A binder for this site on a DUF6075 family protein from an unclassified Clostridium must satisfy a largely polar surface. Acidic and basic side chains lie close together, so a charge that attracts one may repel its neighbor, and the loops expose backbone groups that need hydrogen-bond partners. Nothing here rests on a binding measurement: every structure and effect is a prediction.

The target sequence is: MKFLSKEHEERFNQCILKDRTASTDVERYALFYILSGSKDIWRKGVEKFYSFENQGILKSGLRIDLCTSSRASIKLAFNLYNGATIGKDISVMDIFTSLDTENKKLALTAIEYRVMGCK

The starting binder, a nanobody, is: QVQLQESGGGLVQPGGSLRLSCAASGRTISDYDGSWFRQAPGKEREFVATARRGSGRTFYADSVQGRFTVSRDNAKNTVYLQMNSLKPEDTAVYYCAISEDGGRIRPDGYWGQGTQVTVSS

The two are predicted to dock like this:
């Protein structure tokens, strides 16, 4: 995986360690890549979007105050995780027209890893 | 009203096979992950297997990897657990669950009443 910064990689590794994520778990790798790569999402707290207790996504996170780009990133992350189609405007074009440049980079990397299994 | 009905449990000898079924009503399982859990006497309920919605990717507990296969049939609205090479330690009540959260420890969703599997000589 190519990280946006050293800080992004450090945040990602915090999620992996806390979750005890297996190195073969592309679903959670792609999820944590997105959740750790956005400053807006990270400041809100990963626990708003993911339960470490249940090891599952939290749909209620989409109800908090998020900018358009962050909301689209979360919708994509949840879809990459288990196929969830939460809310409206979940098409590829809906998501990508809502993403800013940095979140587009996160999205493309996460999709590649999730689909191809590349590291 | 969502209902999950497990079936296919029973008594089987070590090395034998069983196929569990979990028929859902009130919801279309294509919108959910389908999971199996089990609880042996005096033990906590533990994860067995999950079949994800969409791609159908599967996950298994280490203790059943290679012996059990989870699958789904959306047309029959049913989740299956094929259990091969059964061992006495597989003896438990097996529970079906469906959920949207993709949880692997305690999915937040709907649960069946369970079906008994007993593996003994």
């Amino acid at each position: 995986m190519k990280f946006l910064s050293k800080e992004h990689e450090e945040r990602f590794n915090q999620c992996i360690l806390k979750d005890r994520t297996a190195s073969t778990d592309v679903e959670r790798y792609a999820l944590f890549y997105i959740l750790s790569g956005s400053k807006d999402i990270w400041r809100k707290g990963v626990e708003k979007f993911y339960s470490f207790e249940n090891q599952g996504i939290l749909k209620s996170g989409l109800r908090i105050d998020l900018c358009t780009s962050s909301r689209a990133s979360i919708k994509l992350a949840f879809n990459l995780y288990n196929g969830a189609t939460i809310g409206k405007d979940i098409s590829v074009m809906d998501i990508f027209t809502s993403l800013d440049t940095e979140n587009k980079k996160l999205a493309l990397t996460a999709i590649e890893y999730r689909v191809m299994g590349c590291k | 009203q969502v209902q999950l009905q497990e079936s296919g449990g029973g008594l089987v000898q070590p090395g034998g096979s069983l196929r569990l079924s979990c028929a859902a009503s009130g919801r279309t399982i294509s919108d959910y992950d389908g999971s199996w859990f089990r609880q042996a006497p005096g033990k906590e309920r533990e994860f067995v297997a999950t079949a994800r919605r969409g791609s159908g990717r599967t996950f298994y507990a280490d203790s059943v990897q290679g012996r059990f296969t989870v699958s789904r049939d959306n047309a029959k609205n049913t989740v299956y657990l094929q259990m091969n090479s059964l061992k006495p330690e597989d003896t438990a009540v097996y529970y079906c669950a469906i959920s949207e959260d993709g949880g692997r420890i305690r999915p937040d969703g709907y649960w069946g009443q369970g079906t008994q599997v007993t593996v003994s000589s």

Both chains are numbered sequentially, without an antibody scheme. Each step makes substitutions in the baseline, the best binder so far.

The first step is G103A, in CDR3, where glycine grazes target N54, Q55 and G56. Predicted affinity is higher, and the variant becomes the baseline. A103 rests against target N54, and binder R104 now leans on target R28, although CDR2 loses some contacts. The methyl group probably adds useful surface in this version of the loop.

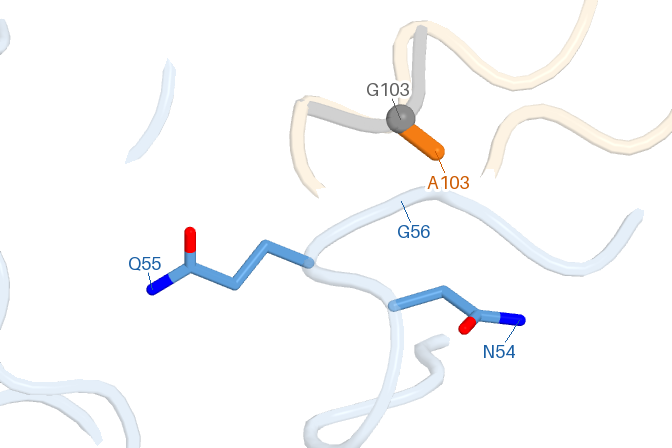
G103A beside target N54, Q55 and G56, with the old side chain gray, the new one orange and target residues blue. Only one of the repeated predictions is pictured each time, with dashes for its possible hydrogen bonds; only those that persist from model to model count as bonds in the text.

Next comes R52K+I105E. In CDR2, R52 forms a salt bridge with target E27 and touches N82; in CDR3, I105 lies against target N54 and Q55. The variant is predicted to bind far worse and is discarded. It has no reliable pose, so explanations are tentative: lysine keeps the charge but lacks arginine's reach and flat hydrogen-bonding group, and the new glutamate may be repelled by target E53.

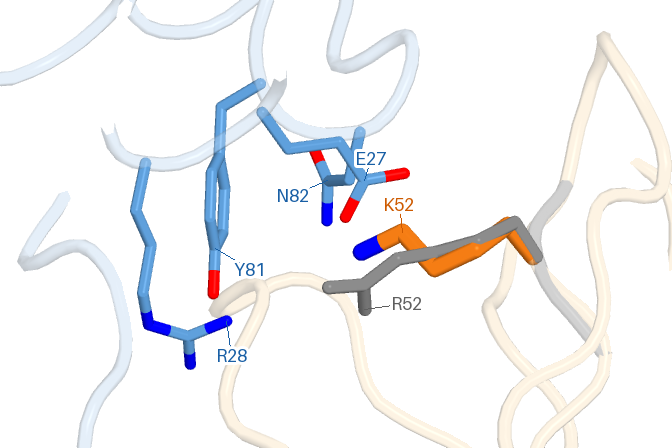
R52K, superimposed on the baseline pose, with target E27, R28, Y81 and N82.

D33E+R52K+G102Y+R104F involves all three CDRs. Besides R52, it replaces D33, hydrogen-bonded to target N82; G102, whose backbone bonds to target Y81; and R104, which pairs with target D25 and E27. Predicted affinity is much lower, and the baseline stands. No dependable complex emerges. A ring in place of glycine may crowd the loop, but any of the substitutions could be responsible.

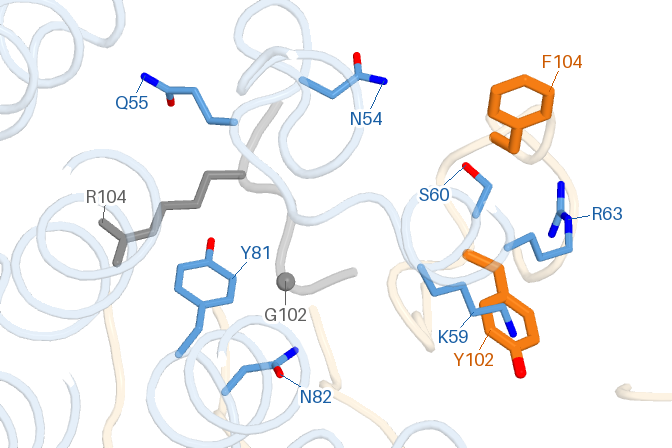
R104F and G102Y, superimposed on the baseline pose, near target N54, Q55, Y81 and N82.

In D33S+R52F+S55A+D101A, the anchors to target N82 and E27 change again. Binder S55 has no steady contact, while D101 meets target I57 through both backbone bonding and close contact. The set is predicted to be severely damaging and is dropped. Its placement is uncertain, though phenylalanine clearly cannot form the salt bridge of R52.

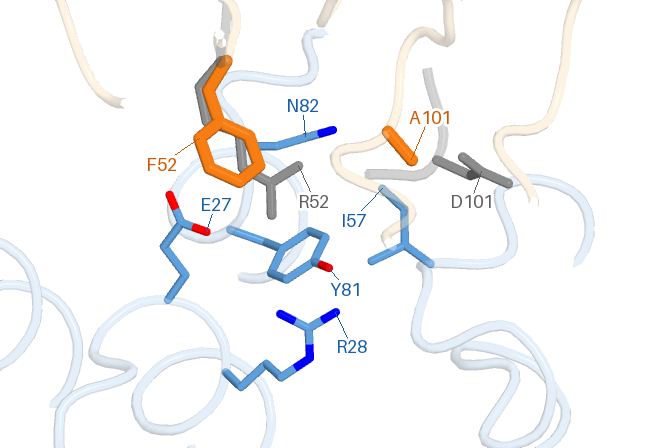
R52F and D101A, superimposed on the baseline pose, with target E27, R28, I57, Y81 and N82.

The following step is T28S+R53Q+R57L+I105R. Binder T28 has no steady contact, R53 rests on target G83 and A84, R57 pairs with target E27 but approaches R114, and I105 lies along target N54 and Q55. This variant is predicted to bind more tightly and becomes the baseline. Q53 and L57 touch the target only lightly, and R105 keeps the contacts of isoleucine. Binder R104 and R106 gain backbone bonds to target Q55 and N54, and R106 pairs with target E53. Less repulsion from target R114 and a better-seated CDR3 may both contribute.

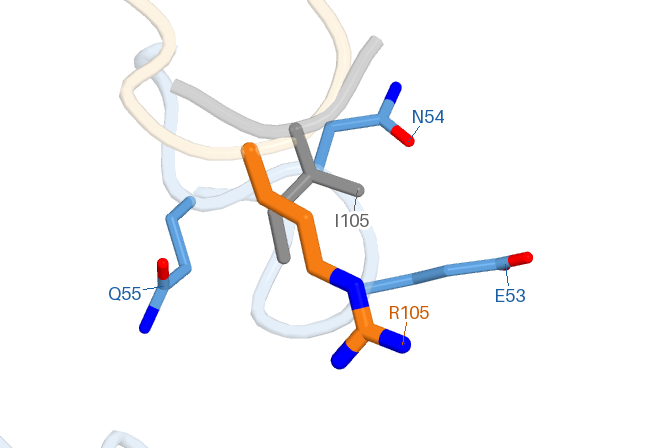
I105R with target E53, N54 and Q55.

D101N+A103G alters the residue facing target I57 and removes the methyl group resting on target N54. The pair is predicted to stabilize the complex and is carried forward. N101 keeps the I57 contacts and adds a hydrogen bond to the backbone of target K59, plausibly because an amide can donate where a carboxylate cannot. Binder G54 gains a backbone bond to target N82, while binder E100 loses its salt bridge to target K59. The two substitutions' shares cannot be separated here.

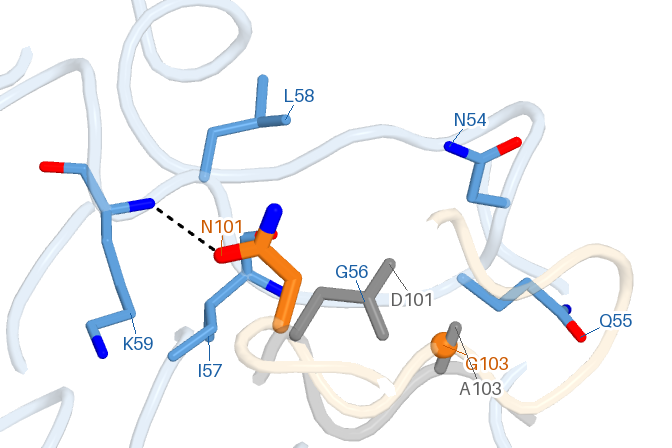
D101N and A103G along target N54 to K59.

In D31N+L57F+G103K+R106E, the first three positions have only glancing contacts: D31 with target K59, L57 with target N82, G83 and R114, and G103 with target N54 to G56. R106 pairs with target E53. The variant is predicted to bind much more weakly and is set aside. No pose can be trusted, but reversing the charge opposite target E53 is a likely cost.

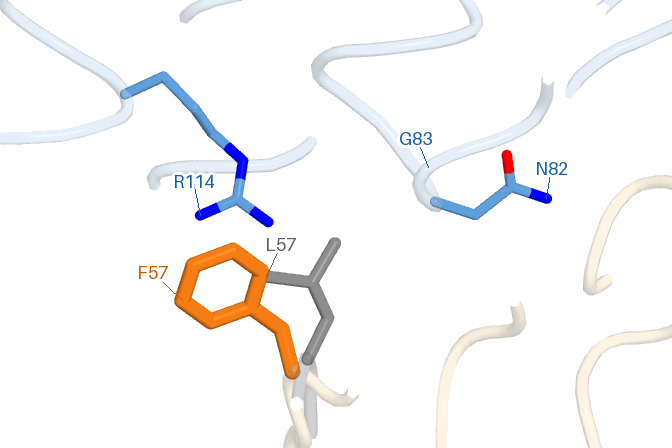
L57F, superimposed on the baseline pose, with target N82, G83 and R114.

D33E+Q53L+N101F+D108G replaces D33 and Q53, both against target N82, along with N101 at target I57 and K59, and D108, which skims target N54. Predicted affinity is far lower, leaving the baseline unchanged. The binder cannot be placed with confidence. Phenylalanine cannot make the side-chain bond of N101, and glutamate may be too long for position 33.

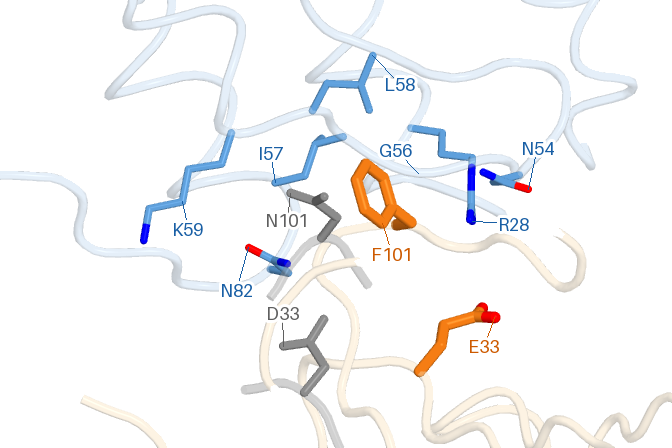
N101F and D33E with target R28, I57, K59 and N82.

R52Y+Q53L+N101Y+R105Q revisits positions 53 and 101. It also replaces R52, now bonded to target Y81 as well as E27, and R105, which rests on target Q55 near R20. The combination is predicted to destabilize the complex greatly and is rejected. With the pose unresolved, one can only suspect that tyrosine's hydroxyl does not reproduce the charge of R52 or the geometry of N101.

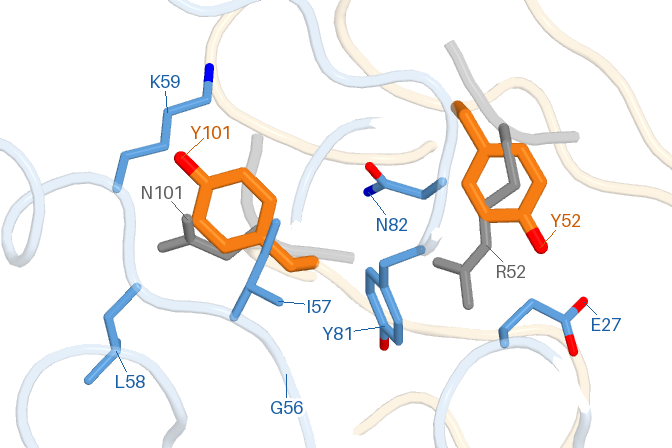
N101Y and R52Y with target E27, I57, K59, Y81 and N82.

R105T+D108S shortens the CDR3 residue on target Q55 and neutralizes the one skimming target N54. This variant is predicted to bind far worse, so it is not kept. T105 retains the N54 and Q55 contacts and adds a bond to the backbone of target E53, while S108 loses contact. Binder N101 no longer bonds to target K59, which may matter, but the contacts hardly explain so large a drop.

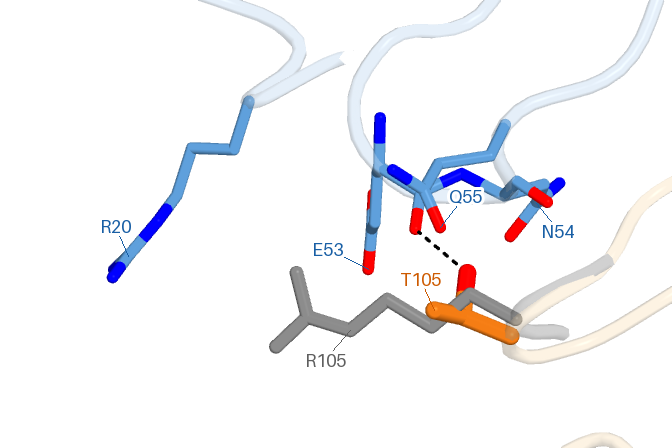
R105T with target R20, E53, N54 and Q55.

L57Y+F59L concerns CDR2, where L57 has only marginal contacts and F59 covers target D25 and E27. Predicted affinity is lower, and the baseline is retained. Both new side chains touch target E27, but the backbone bond between binder G54 and target N82 disappears. The tyrosine may displace the loop, although its effect is not isolated.

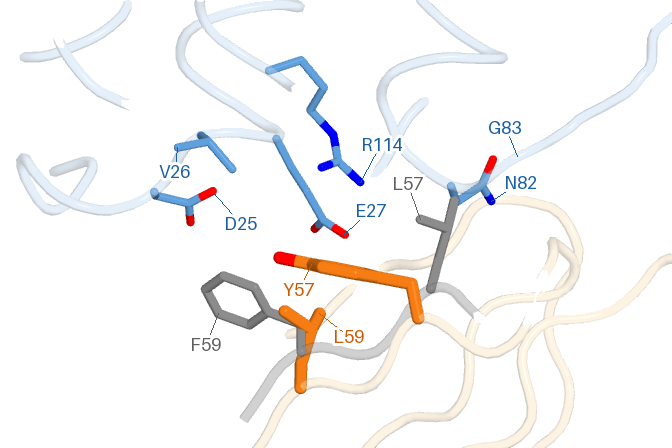
L57Y and F59L with target D25, E27, N82 and R114.

D33Y+R105I replaces the hydrogen-bond partner of target N82 and restores the original residue beside target Q55. The pair is predicted to be highly damaging and is abandoned. No credible pose results. Because earlier baselines accommodated I105, suspicion falls mainly on the bulky tyrosine.

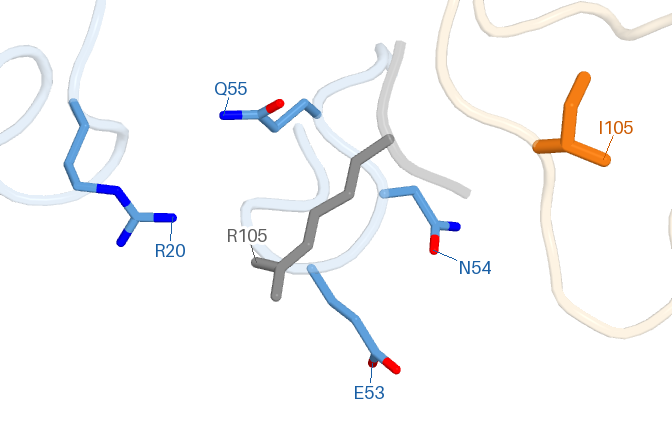
R105I, superimposed on the baseline pose, with target R20, E53, N54 and Q55.

R52K+G103K+R105G+R106S changes the partner of target E27 and three CDR3 residues running along target E53 to G56. The variant is predicted to bind far more weakly and goes no further. Its orientation is undetermined. Serine cannot keep the salt bridge to target E53, and moving the glycine may alter the loop's preferred shape.

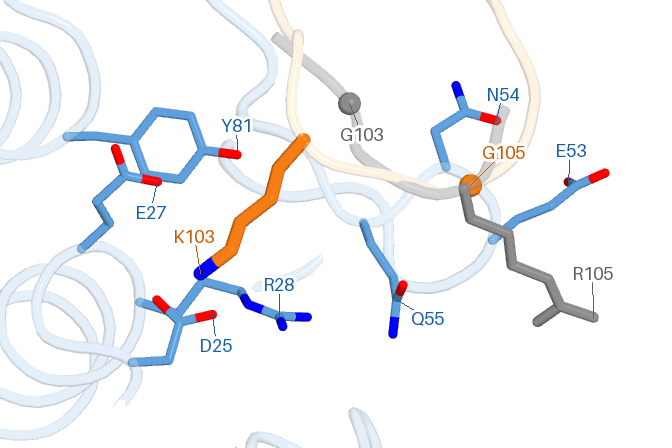
G103K and R105G, superimposed on the baseline pose, near target E27, R28, N54 and Q55.

G103A now returns alone, the glycine again grazing target N54 to G56. This time predicted affinity is much lower, and glycine stays. A103 touches target N54 as before, but binder N101 loses its bond to target K59, and binder D33 and F59 loosen against target N82 and D25. The methyl group's effect evidently depends on its surroundings, and it may be incompatible with the arrangement N101 favors.

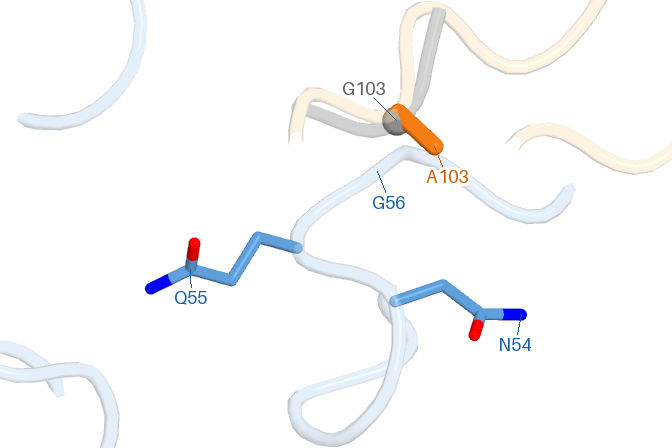
G103A with target N54, Q55 and G56.

F59M+R104T replaces the ring over target D25 and E27, and an arginine that pairs with target D25 but sits near R28. The variant is predicted to bind better and becomes the baseline. M59 makes only light contact. T104 keeps the backbone bonds to target N54 and Q55 and hydrogen-bonds to target R28 and Q55, while binder R105 reaches the backbone of target D19 and F52. Exchanging repulsion from target R28 for a hydrogen bond may outweigh the lost salt bridge, though M59 could also contribute.

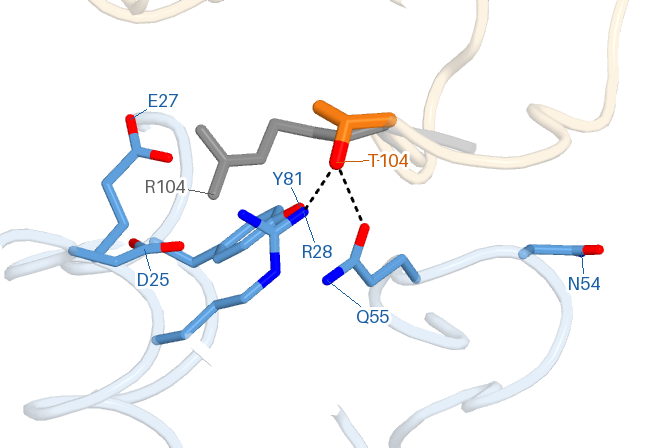
R104T with target D25, E27, R28, N54 and Q55.

Q53Y+G54Q enlarges two CDR2 residues whose backbones bond to target N82; Q53 also rests on target A84. The pair is predicted to destabilize the complex severely and is not adopted. The pose is unreliable, but larger side chains may prevent such a close backbone approach.

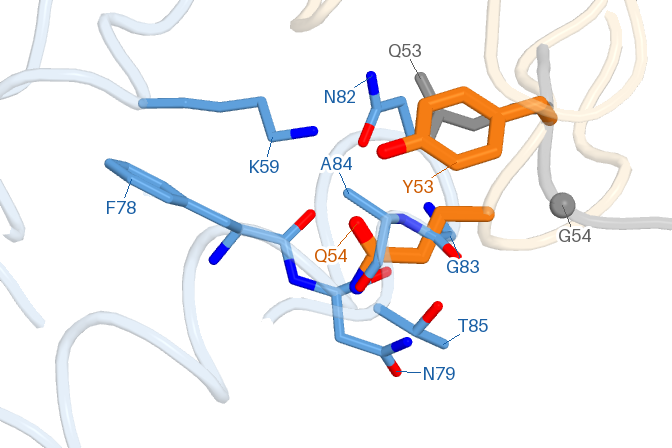
Q53Y and G54Q, superimposed on the baseline pose, near target N82, G83 and A84.

The best design overall carries T28S+R53Q+R57L+F59M+D101N+R104T+I105R. It has a confidently modelled interface and is predicted to bind far better than the starting nanobody.

Its sequence is: QVQLQESGGGLVQPGGSLRLSCAASGRSISDYDGSWFRQAPGKEREFVATARQGSGLTMYADSVQGRFTVSRDNAKNTVYLQMNSLKPEDTAVYYCAISENGGTRRPDGYWGQGTQVTVSS

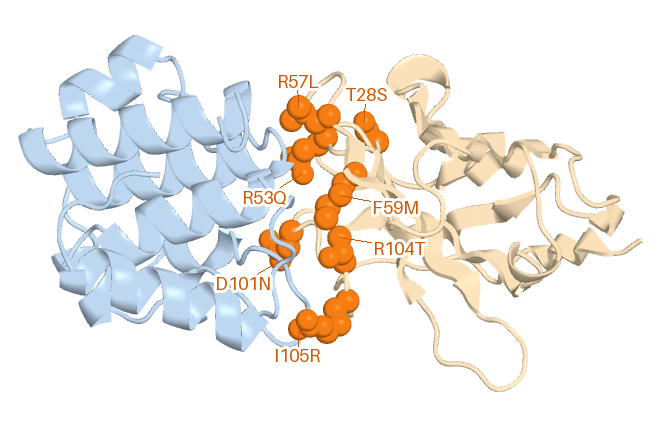
The final complex, with the target pale blue, the binder pale orange and side chains that differ from the start as orange spheres.

For this target, the predictions favor a CDR3 that lies backbone to backbone with target N54 to I57. They favor an amide at binder position 101 for the backbone of target K59, glycines at 102 and 103 alongside it, a small neutral hydrogen-bonding residue at 104 facing target R28, and arginines at 105 and 106, the latter paired with target E53. Around target Y81 and N82, they favor binder D33, Q53 and G54, with R52 also bridging to target E27.

Features to avoid include aromatic rings at binder positions 33, 52, 53, 101 and 102, an acid opposite target E53, and probably extra positive charge near target R28 and R114. Most of these preferences come from combined substitutions and remain provisional. Even a single methyl group needs reassessing once its neighbors change.